User: The target is a phage tail assembly chaperone from Castellaniella.

Target sequence: MAIKLEPNPTFRATVTIQPPGDGKPFDIDCEFRHKTTEQRDEFAKSTKNDLDAVREILVGWKDDAVPYSDDVLATLIGNYPSAAVAFVGTYLRELMGARRGN

Starting nanobody, numbered sequentially: QVQLQESGGGLVQAGGSLRLSCAASGRTSGIRLVGWFRQAPGKEREFVAAIGWNVNYTNYADSVKGRFTISRDNAKNTVYLQMNSLKPEDTAVYYCAAYVVTSSGFYTFYWGQGTQVTVSS

In silico complex, binder last:
């Protein structure tokens, strides 16, 4: 593997959303922004709600049936109480986690 | 605005179990997510597990899946980490952290002071 002096500007991760009640969880193949410490400080100052917080870290997702858009994201967060937490939690796991490198 | 206190650390033999607690106090209404992180000497702090505060969400680092279980007791504002089948490489200071929306409307983290877990061979 070639040495990378700068991280990729985005990374991919699967986010699992738990529907309300006993509904079956579903996965979303997401792309997230890489943020430096300085960018995270700006993010913290400007964020006003769950949607804004997720939009600051989420670039989009791959789904043929439900393509990504800001309106679709807002609908998802509004309908699924766990969604914003799932996006943020997955982001933290990937950004600060000890993942296997192979 | 949020204070976190870890407890439950100690010395345990390999294969043994411990349960860590993270008690939250202060302005807990803004908490969205609580996570456990750990740091061994000379290493970077790494993610262990996280749980949604008032929503159904859990996630685990690959290295602990099947051995560790995160849970919460909403009445006590406390998050637990049940650690089973402990290994010497689990030795670290364990920190809890809360991802919180503040009264100003921005998101930040509050960290506890940590609790030592030592697993002897």
């Amino acid at each position: 593997m070639a040495i990378k002096l700068e991280p990729n500007p985005t990374f991919r991760a699967t986010v699992t959303i738990q529907p309300p009640g006993d509904g079956k969880p579903f996965d979303i193949d997401c792309e997230f922004r890489h943020k430096t410490t300085e960018q995270r400080d700006e993010f913290a100052k400007s964020t006003k709600n769950d949607l804004d917080a997720v939009r600051e870290i989420l670039v989009g997702w791959k789904d043929d049936a439900v393509p990504y858009s800001d309106d679709v994201l807002a609908t998802l967060i509004g309908n699924y109480p766990s969604a914003a937490v799932a996006f943020v939690g997955t982001y933290l796991r990937e950004l600060m986690g000890a993942r296997r490198g192979n | 605005q949020v204070q976190l206190q870890e407890s439950g650390g100690g010395l345990v033999q390999a294969g043994g179990s411990l349960r860590l607690s993270c008690a939250a106090s202060g302005r807990t209404s803004g908490i969205r997510l609580v996570g456990w992180f750990r740091q061994a000497p000379g290493k970077e702090r790494e993610f262990v597990a996280a749980i949604g505060w008032n929503v159904n969400y859990t996630n685990y680092a690959d290295s602990v899946k099947g051995r560790f279980t995160i849970s919460r007791d909403n009445a006590k504002n406390t998050v637990y980490l049940q650690m089973n089948s402990l290994k010497p490489e689990d030795t670290a200071v364990y920190y809890c952290a809360a991802y919180v929306v503040t009264s100003s409307g921005f998101y930040t983290f509050y960290w506890g002071q940590g609790t030592q877990v030592t697993v002897s061979s």

Expert: All structures and effects described here come from a prediction model, not from measurement, and may not reflect real binding.

User: Does Y107A in CDR3 make this a weaker binder?

Expert: Not weaker, just about equivalent in the prediction, so the baseline stays. The binder's Tyr107 packs on target Asn49 and hydrogen-bonds to Asp50. Alanine loses that bond but pairs backbone to backbone with target Lys48, which may compensate.

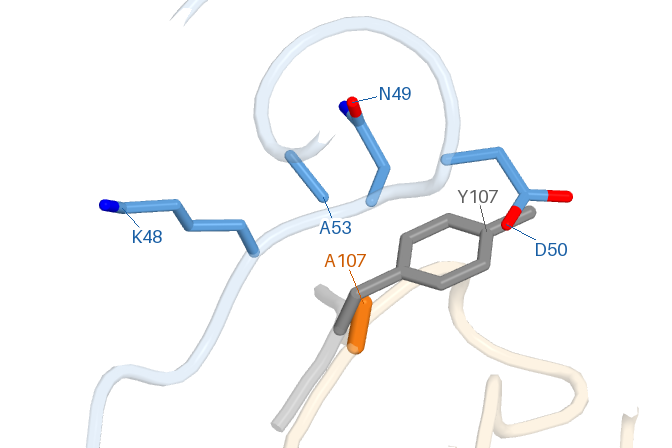
Y107A beside target Lys48, Asn49 and Asp50, with the old side chain gray, the new one orange and target residues blue. Here and below, any dashes link polar atoms that lie close in one sampled model; the discussion ignores those that don't recur across predictions.

User: Does L33W/N59Y hold the target more firmly than the baseline?

Expert: No, far less firmly, the model predicts. In CDR1, Leu33 rests on target Val85, while Asn59 in CDR2 grazes target Thr90 and Arg93. The mutant has no reliable placement; either large ring might crowd the target helix.

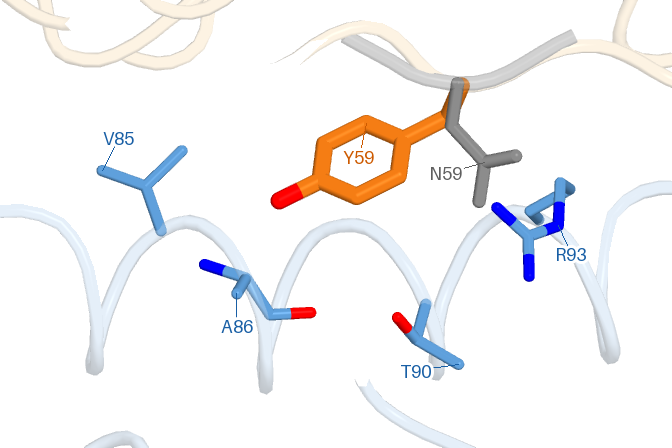
N59Y near target Thr90 and Arg93.

User: Would V55K lose grip on the target?

Expert: Yes, its predicted grip loosens, and its position becomes uncertain. Val55 in CDR2 nestles against target Pro81, Ser82 and Val85, a largely nonpolar patch that probably suits a long, charged lysine poorly.

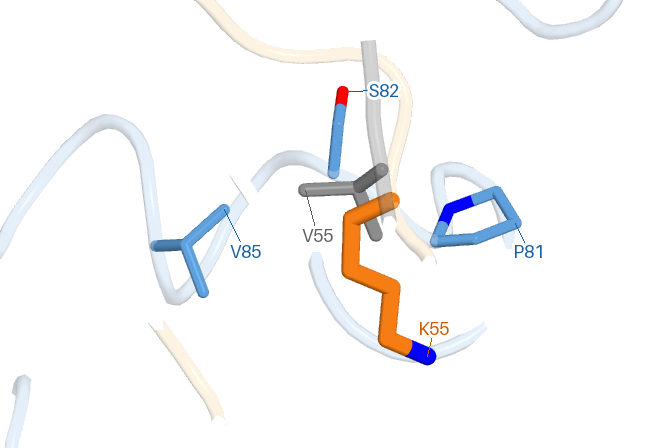
V55K beside target Pro81, Ser82 and Val85.

User: Is binding worse or better with Y99W/Y107T?

Expert: Better, as modelled, and this becomes the baseline. In CDR3, Tyr99 packs only on target Val88, whereas the broader tryptophan also covers Ala84 and Val85. Thr107 gives up the hydrogen bond to target Asp50 but binds the Lys48 backbone through both its hydroxyl and its own backbone. Framework Glu44 also gains a salt bridge with target Arg40. Either mutation could drive the gain.

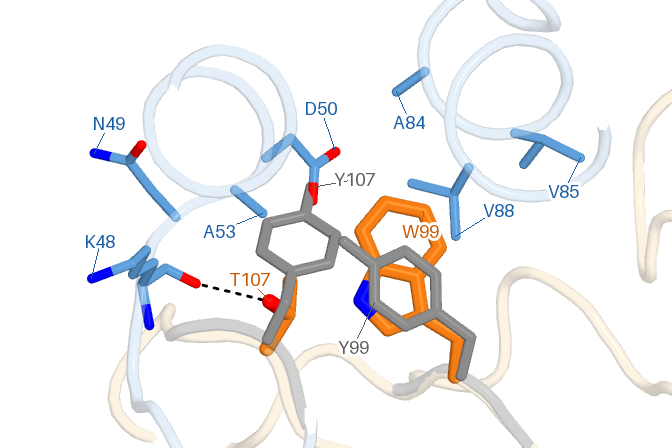
Y107T and Y99W with target Lys48, Ala84, Val85 and Val88.

User: Does R32P/Y57A make the association less stable?

Expert: Yes, much less stable by prediction, with no dependable pose. The binder gives up Arg32's salt bridge to target Asp50. It also loses Tyr57, which lies across target Val85, Ala86 and Gly89 and hydrogen-bonds to the Thr90 backbone. Alanine cannot cover that surface, and proline may distort CDR1.

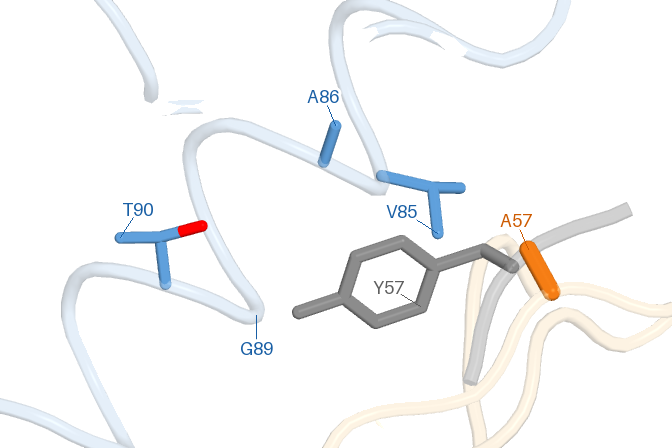
Y57A beside target Val85, Ala86, Gly89 and Thr90.

User: I wonder whether F106W/F109Q weakens the binder.

Expert: Yes, it is predicted to be weaker. At binder position 106, tryptophan trades packing on target Thr47 and Lys48 for Ala53, Val88 and backbone hydrogen bonds. Polar Gln109, however, keeps none of phenylalanine's packing on target Phe43, Ala44 and Leu92. The binder shifts, breaking framework links to target Arg40 and Met96, which may outweigh the new contacts.

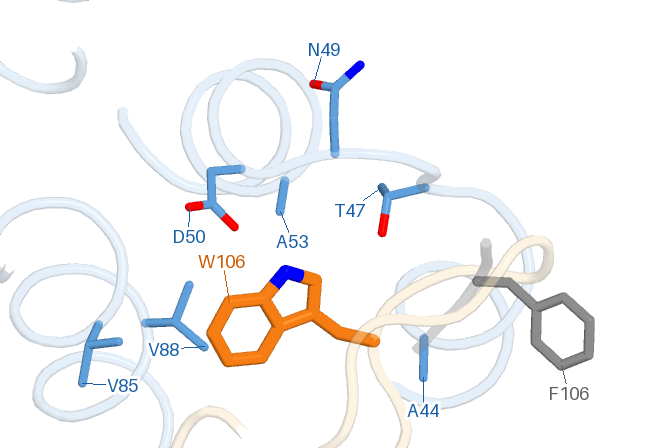
F106W among target Ala44, Thr47, Ala53 and Val88.

User: Does R32L leave the target more firmly bound?

Expert: Yes, more firmly in the model, making it the new baseline. Leucine drops the salt bridge to target Asp50 and only brushes Asp50 and Val85. Meanwhile, binder Trp99 leaves target Val85 and settles against Asp50 and Ala53, so the benefit may be indirect.

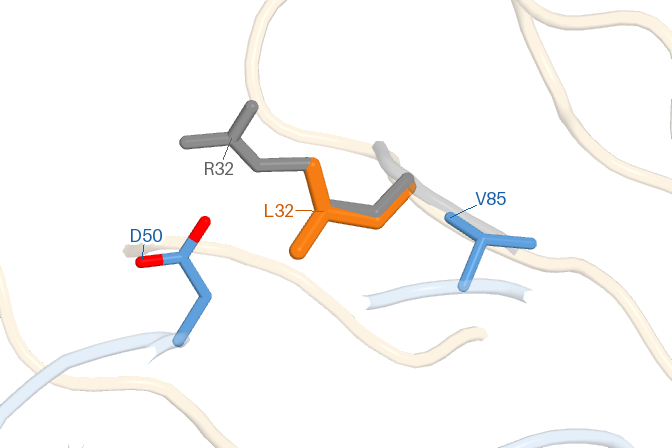
R32L near target Asp50 and Val85.

User: Would L32S/N56D/N59S/F109W lose grip?

Expert: Yes, the computed grip loosens greatly. Binder Ser32 and Asp56 make only marginal contact, like their predecessors, and Trp109 reaches target Val88 but loses a backbone bond to Ala44. Ser59 no longer packs on target Arg93, which also loses its bonds to framework Tyr60 and Asp62. That loss is a plausible cause, though no single mutation can be blamed.

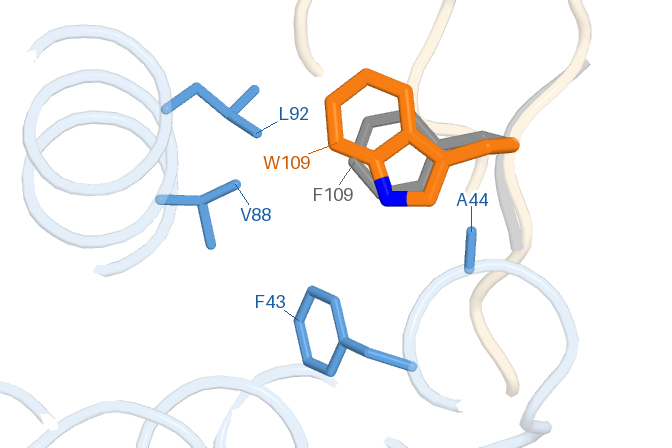
F109W among target Phe43, Ala44, Val88 and Leu92.

User: Is binding worse or better with L32I?

Expert: Far worse, according to the prediction. Like leucine, isoleucine skims target Val85, though it misses Asp50, and binder Phe109 loses its backbone bond to target Ala44. These small changes do not explain so large a drop.

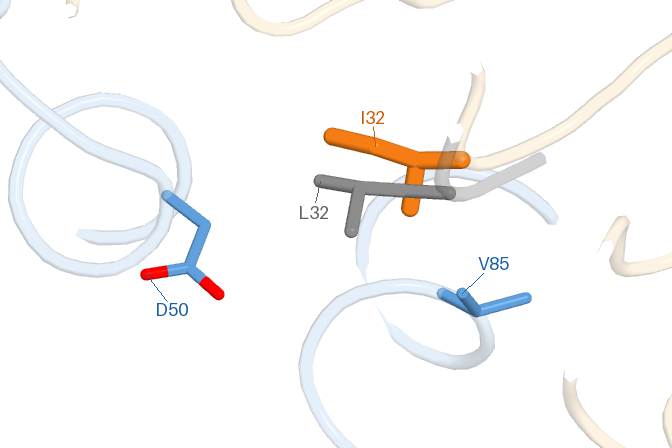
L32I near target Asp50 and Val85.

User: Does L32W/L33V destabilize the association?

Expert: Yes, the modelled complex is much less stable. Binder Trp32 packs on target Asp50, Ala53, Ala84 and Val88, while residue 33 moves from target Val85 to Gly89 and Leu92. The whole binder shifts, and framework Phe47 loses its packing on target Leu92 and its backbone bond to Met96. The added packing seems to cost the original fit.

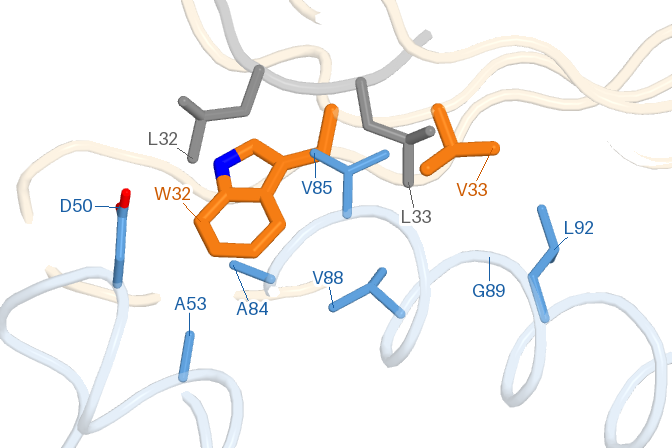
L32W and L33V with target Asp50, Ala53, Val85, Val88 and Leu92.

User: Is N54S/V101R/G105D/F106D a weaker binder?

Expert: No, it is predicted to be stronger and becomes the baseline. Binder Arg101 forms a salt bridge with target Asp50, where valine had no lasting contact. Residue 54 still has none, Asp105 remains peripheral, and Asp106 gives up phenylalanine's packing on target Thr47 and Lys48. Binder Thr108 gains a hydrogen bond to the target's Ser46 backbone. The charge pairing is an appealing explanation, but it is not tested alone.

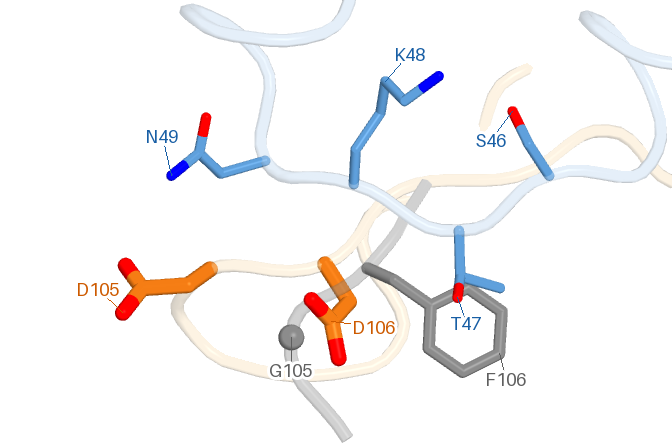
F106D and G105D beside target Ser46, Thr47, Lys48 and Asn49.

User: Does D105W bind the target more firmly?

Expert: No, less firmly, as computed. Binder Asp105 only grazes target Asn49 and Asp50. Tryptophan brings a backbone bond to Asn49, but binder Thr108 loses its bond to target Ser46. The ring finds nothing to pack on and may disturb CDR3.

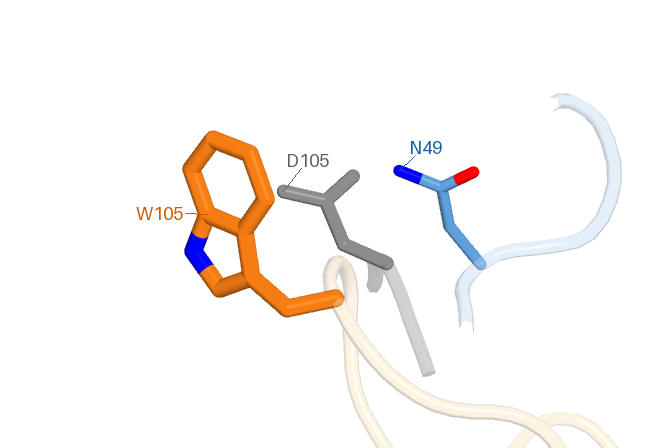
D105W beside target Asn49.

User: Would N56I loosen the grip?

Expert: No, the predicted grip is about the same, and the baseline stays. Both side chains at this CDR2 position pack on target Gln18, suggesting that polarity matters little here. Binder Tyr57 adds a hydrogen bond to the target's Gly89 backbone without evident benefit.

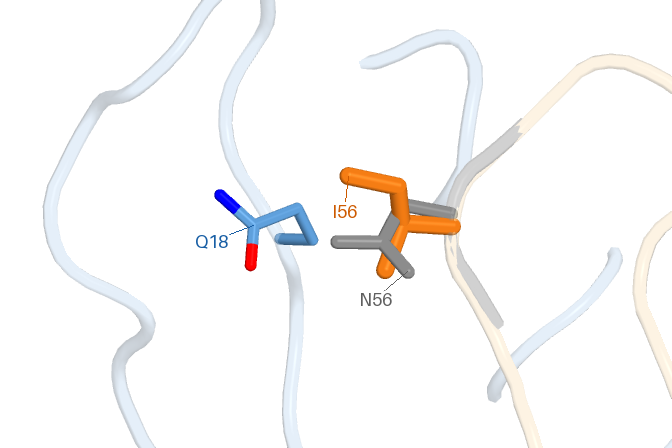
N56I beside target Gln18.

User: Is binding worse or better with G52M/V55T/D105Y/D106N?

Expert: Far worse in the model, which cannot settle on a pose. Binder Gly52 lies near target Val85, perhaps leaving no room for methionine, and Thr55 puts a hydroxyl where valine meets target Pro81 and Val85. Both replaced aspartates only skim the target loop around Asn49. The four effects cannot be separated.

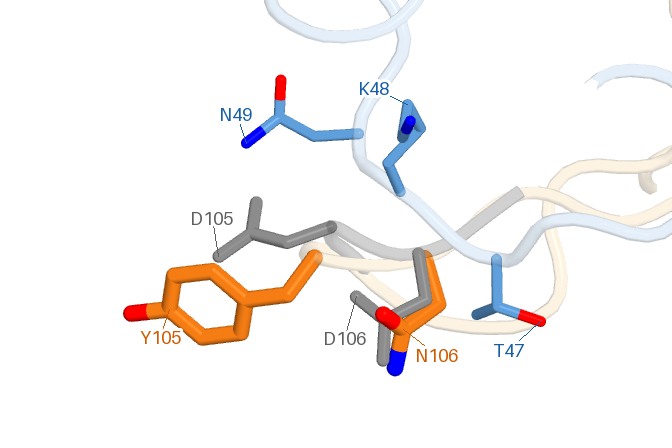
D106N and D105Y near target Thr47, Lys48 and Asn49.

User: Does W99Y/D106K/T107Y/T108S make the association less stable?

Expert: Yes, predicted stability falls sharply, and the placement is unreliable. The binder loses Trp99's broad packing and Thr107's hydroxyl bond to target Lys48, while Lys106 brings a like charge near that lysine. Ser108 replaces a threonine that bonds to the target backbone at Ala44 and Ser46. Any of these could contribute.

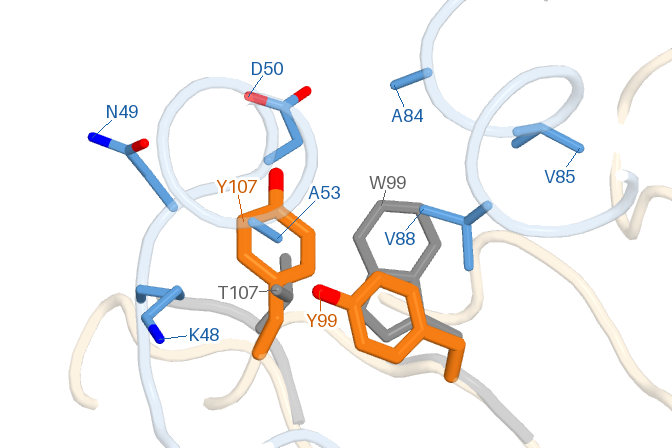
T107Y and W99Y with target Lys48, Asp50, Ala84 and Val88.

User: And is N59T/T107I a weaker binder?

Expert: Yes, much weaker by prediction. Binder Ile107 keeps the backbone pairing with target Lys48 but lacks the hydroxyl for a second bond. Thr59 still hydrogen-bonds to target Arg93 but stops packing on it, and framework Tyr60 and Asp62 both release that arginine. Either site may be responsible.

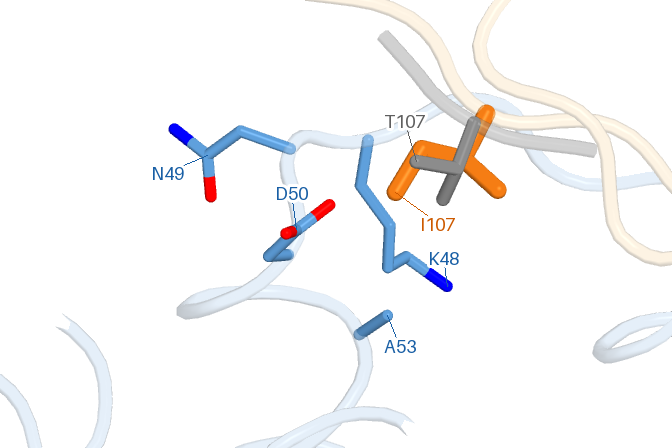
T107I beside target Lys48, Asn49 and Asp50.

User: Does N56S/W99Y hold the target more firmly?

Expert: No, far less firmly, the model suggests. Binder Ser56 scarcely reaches target Gln18, and Tyr99 keeps only target Val88, losing Asp50 and Ala84. Binder Leu33, Thr107 and Thr108 each lose a contact too. The smaller ring is a likely cause, although serine may contribute.

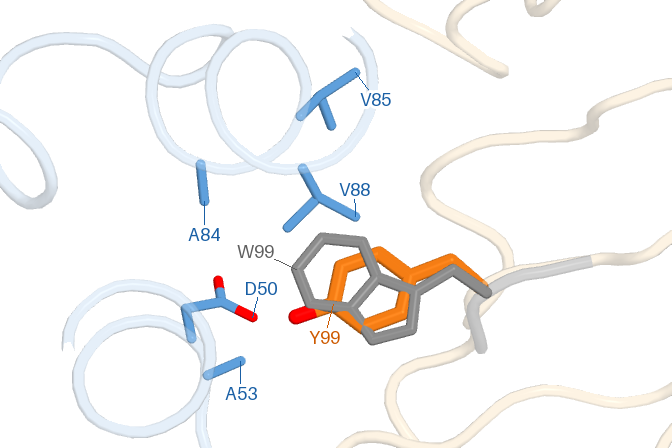
W99Y among target Asp50, Ala84 and Val88.

User: Which design is best overall?

Expert: The one carrying R32L/N54S/Y99W/V101R/G105D/F106D/Y107T. It is predicted to bind far better than the starting nanobody, with a confidently modelled interface.

Final sequence: QVQLQESGGGLVQAGGSLRLSCAASGRTSGILLVGWFRQAPGKEREFVAAIGWSVNYTNYADSVKGRFTISRDNAKNTVYLQMNSLKPEDTAVYYCAAWVRTSSDDTTFYWGQGTQVTVSS

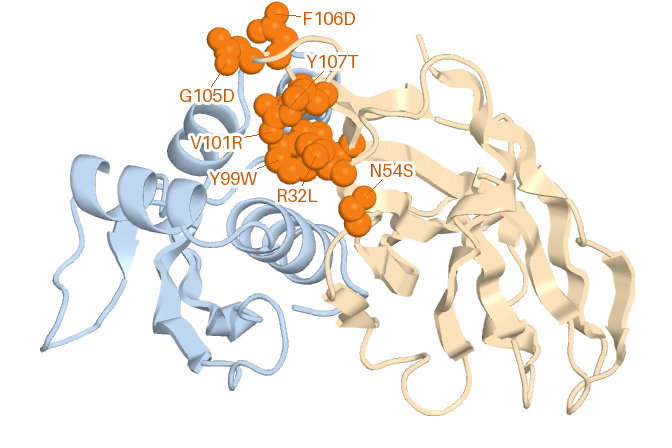
The final complex, with the target pale blue, the binder pale orange and side chains that differ from the start as orange spheres.

User: What does this target want from a binder?

Expert: The predictions favor nonpolar cover along the target stretch from Pro81 to Met96. The binder supplies it with compact Leu33 and Val55 and aromatic Tyr57, Trp99 and Phe109, plus framework Phe37 and Phe47.

Around that core, they favor matched polar partners. Binder Asn59, Tyr60 and Asp62 hold target Arg93, binder Glu44 pairs with target Arg40, and binder Arg101 with target Asp50. The small hydroxyl side chains of binder Thr107 and Thr108 bond to the target backbone at Ala44, Ser46 and Lys48.

On the binder, leucine fares best of the residues tried at 32, and position 56 accepts asparagine or isoleucine. The predictions disfavor isoleucine at 32, lysine at 55, tryptophan at 105, and combinations that shift the pose or release target Arg93, even when they add contacts elsewhere.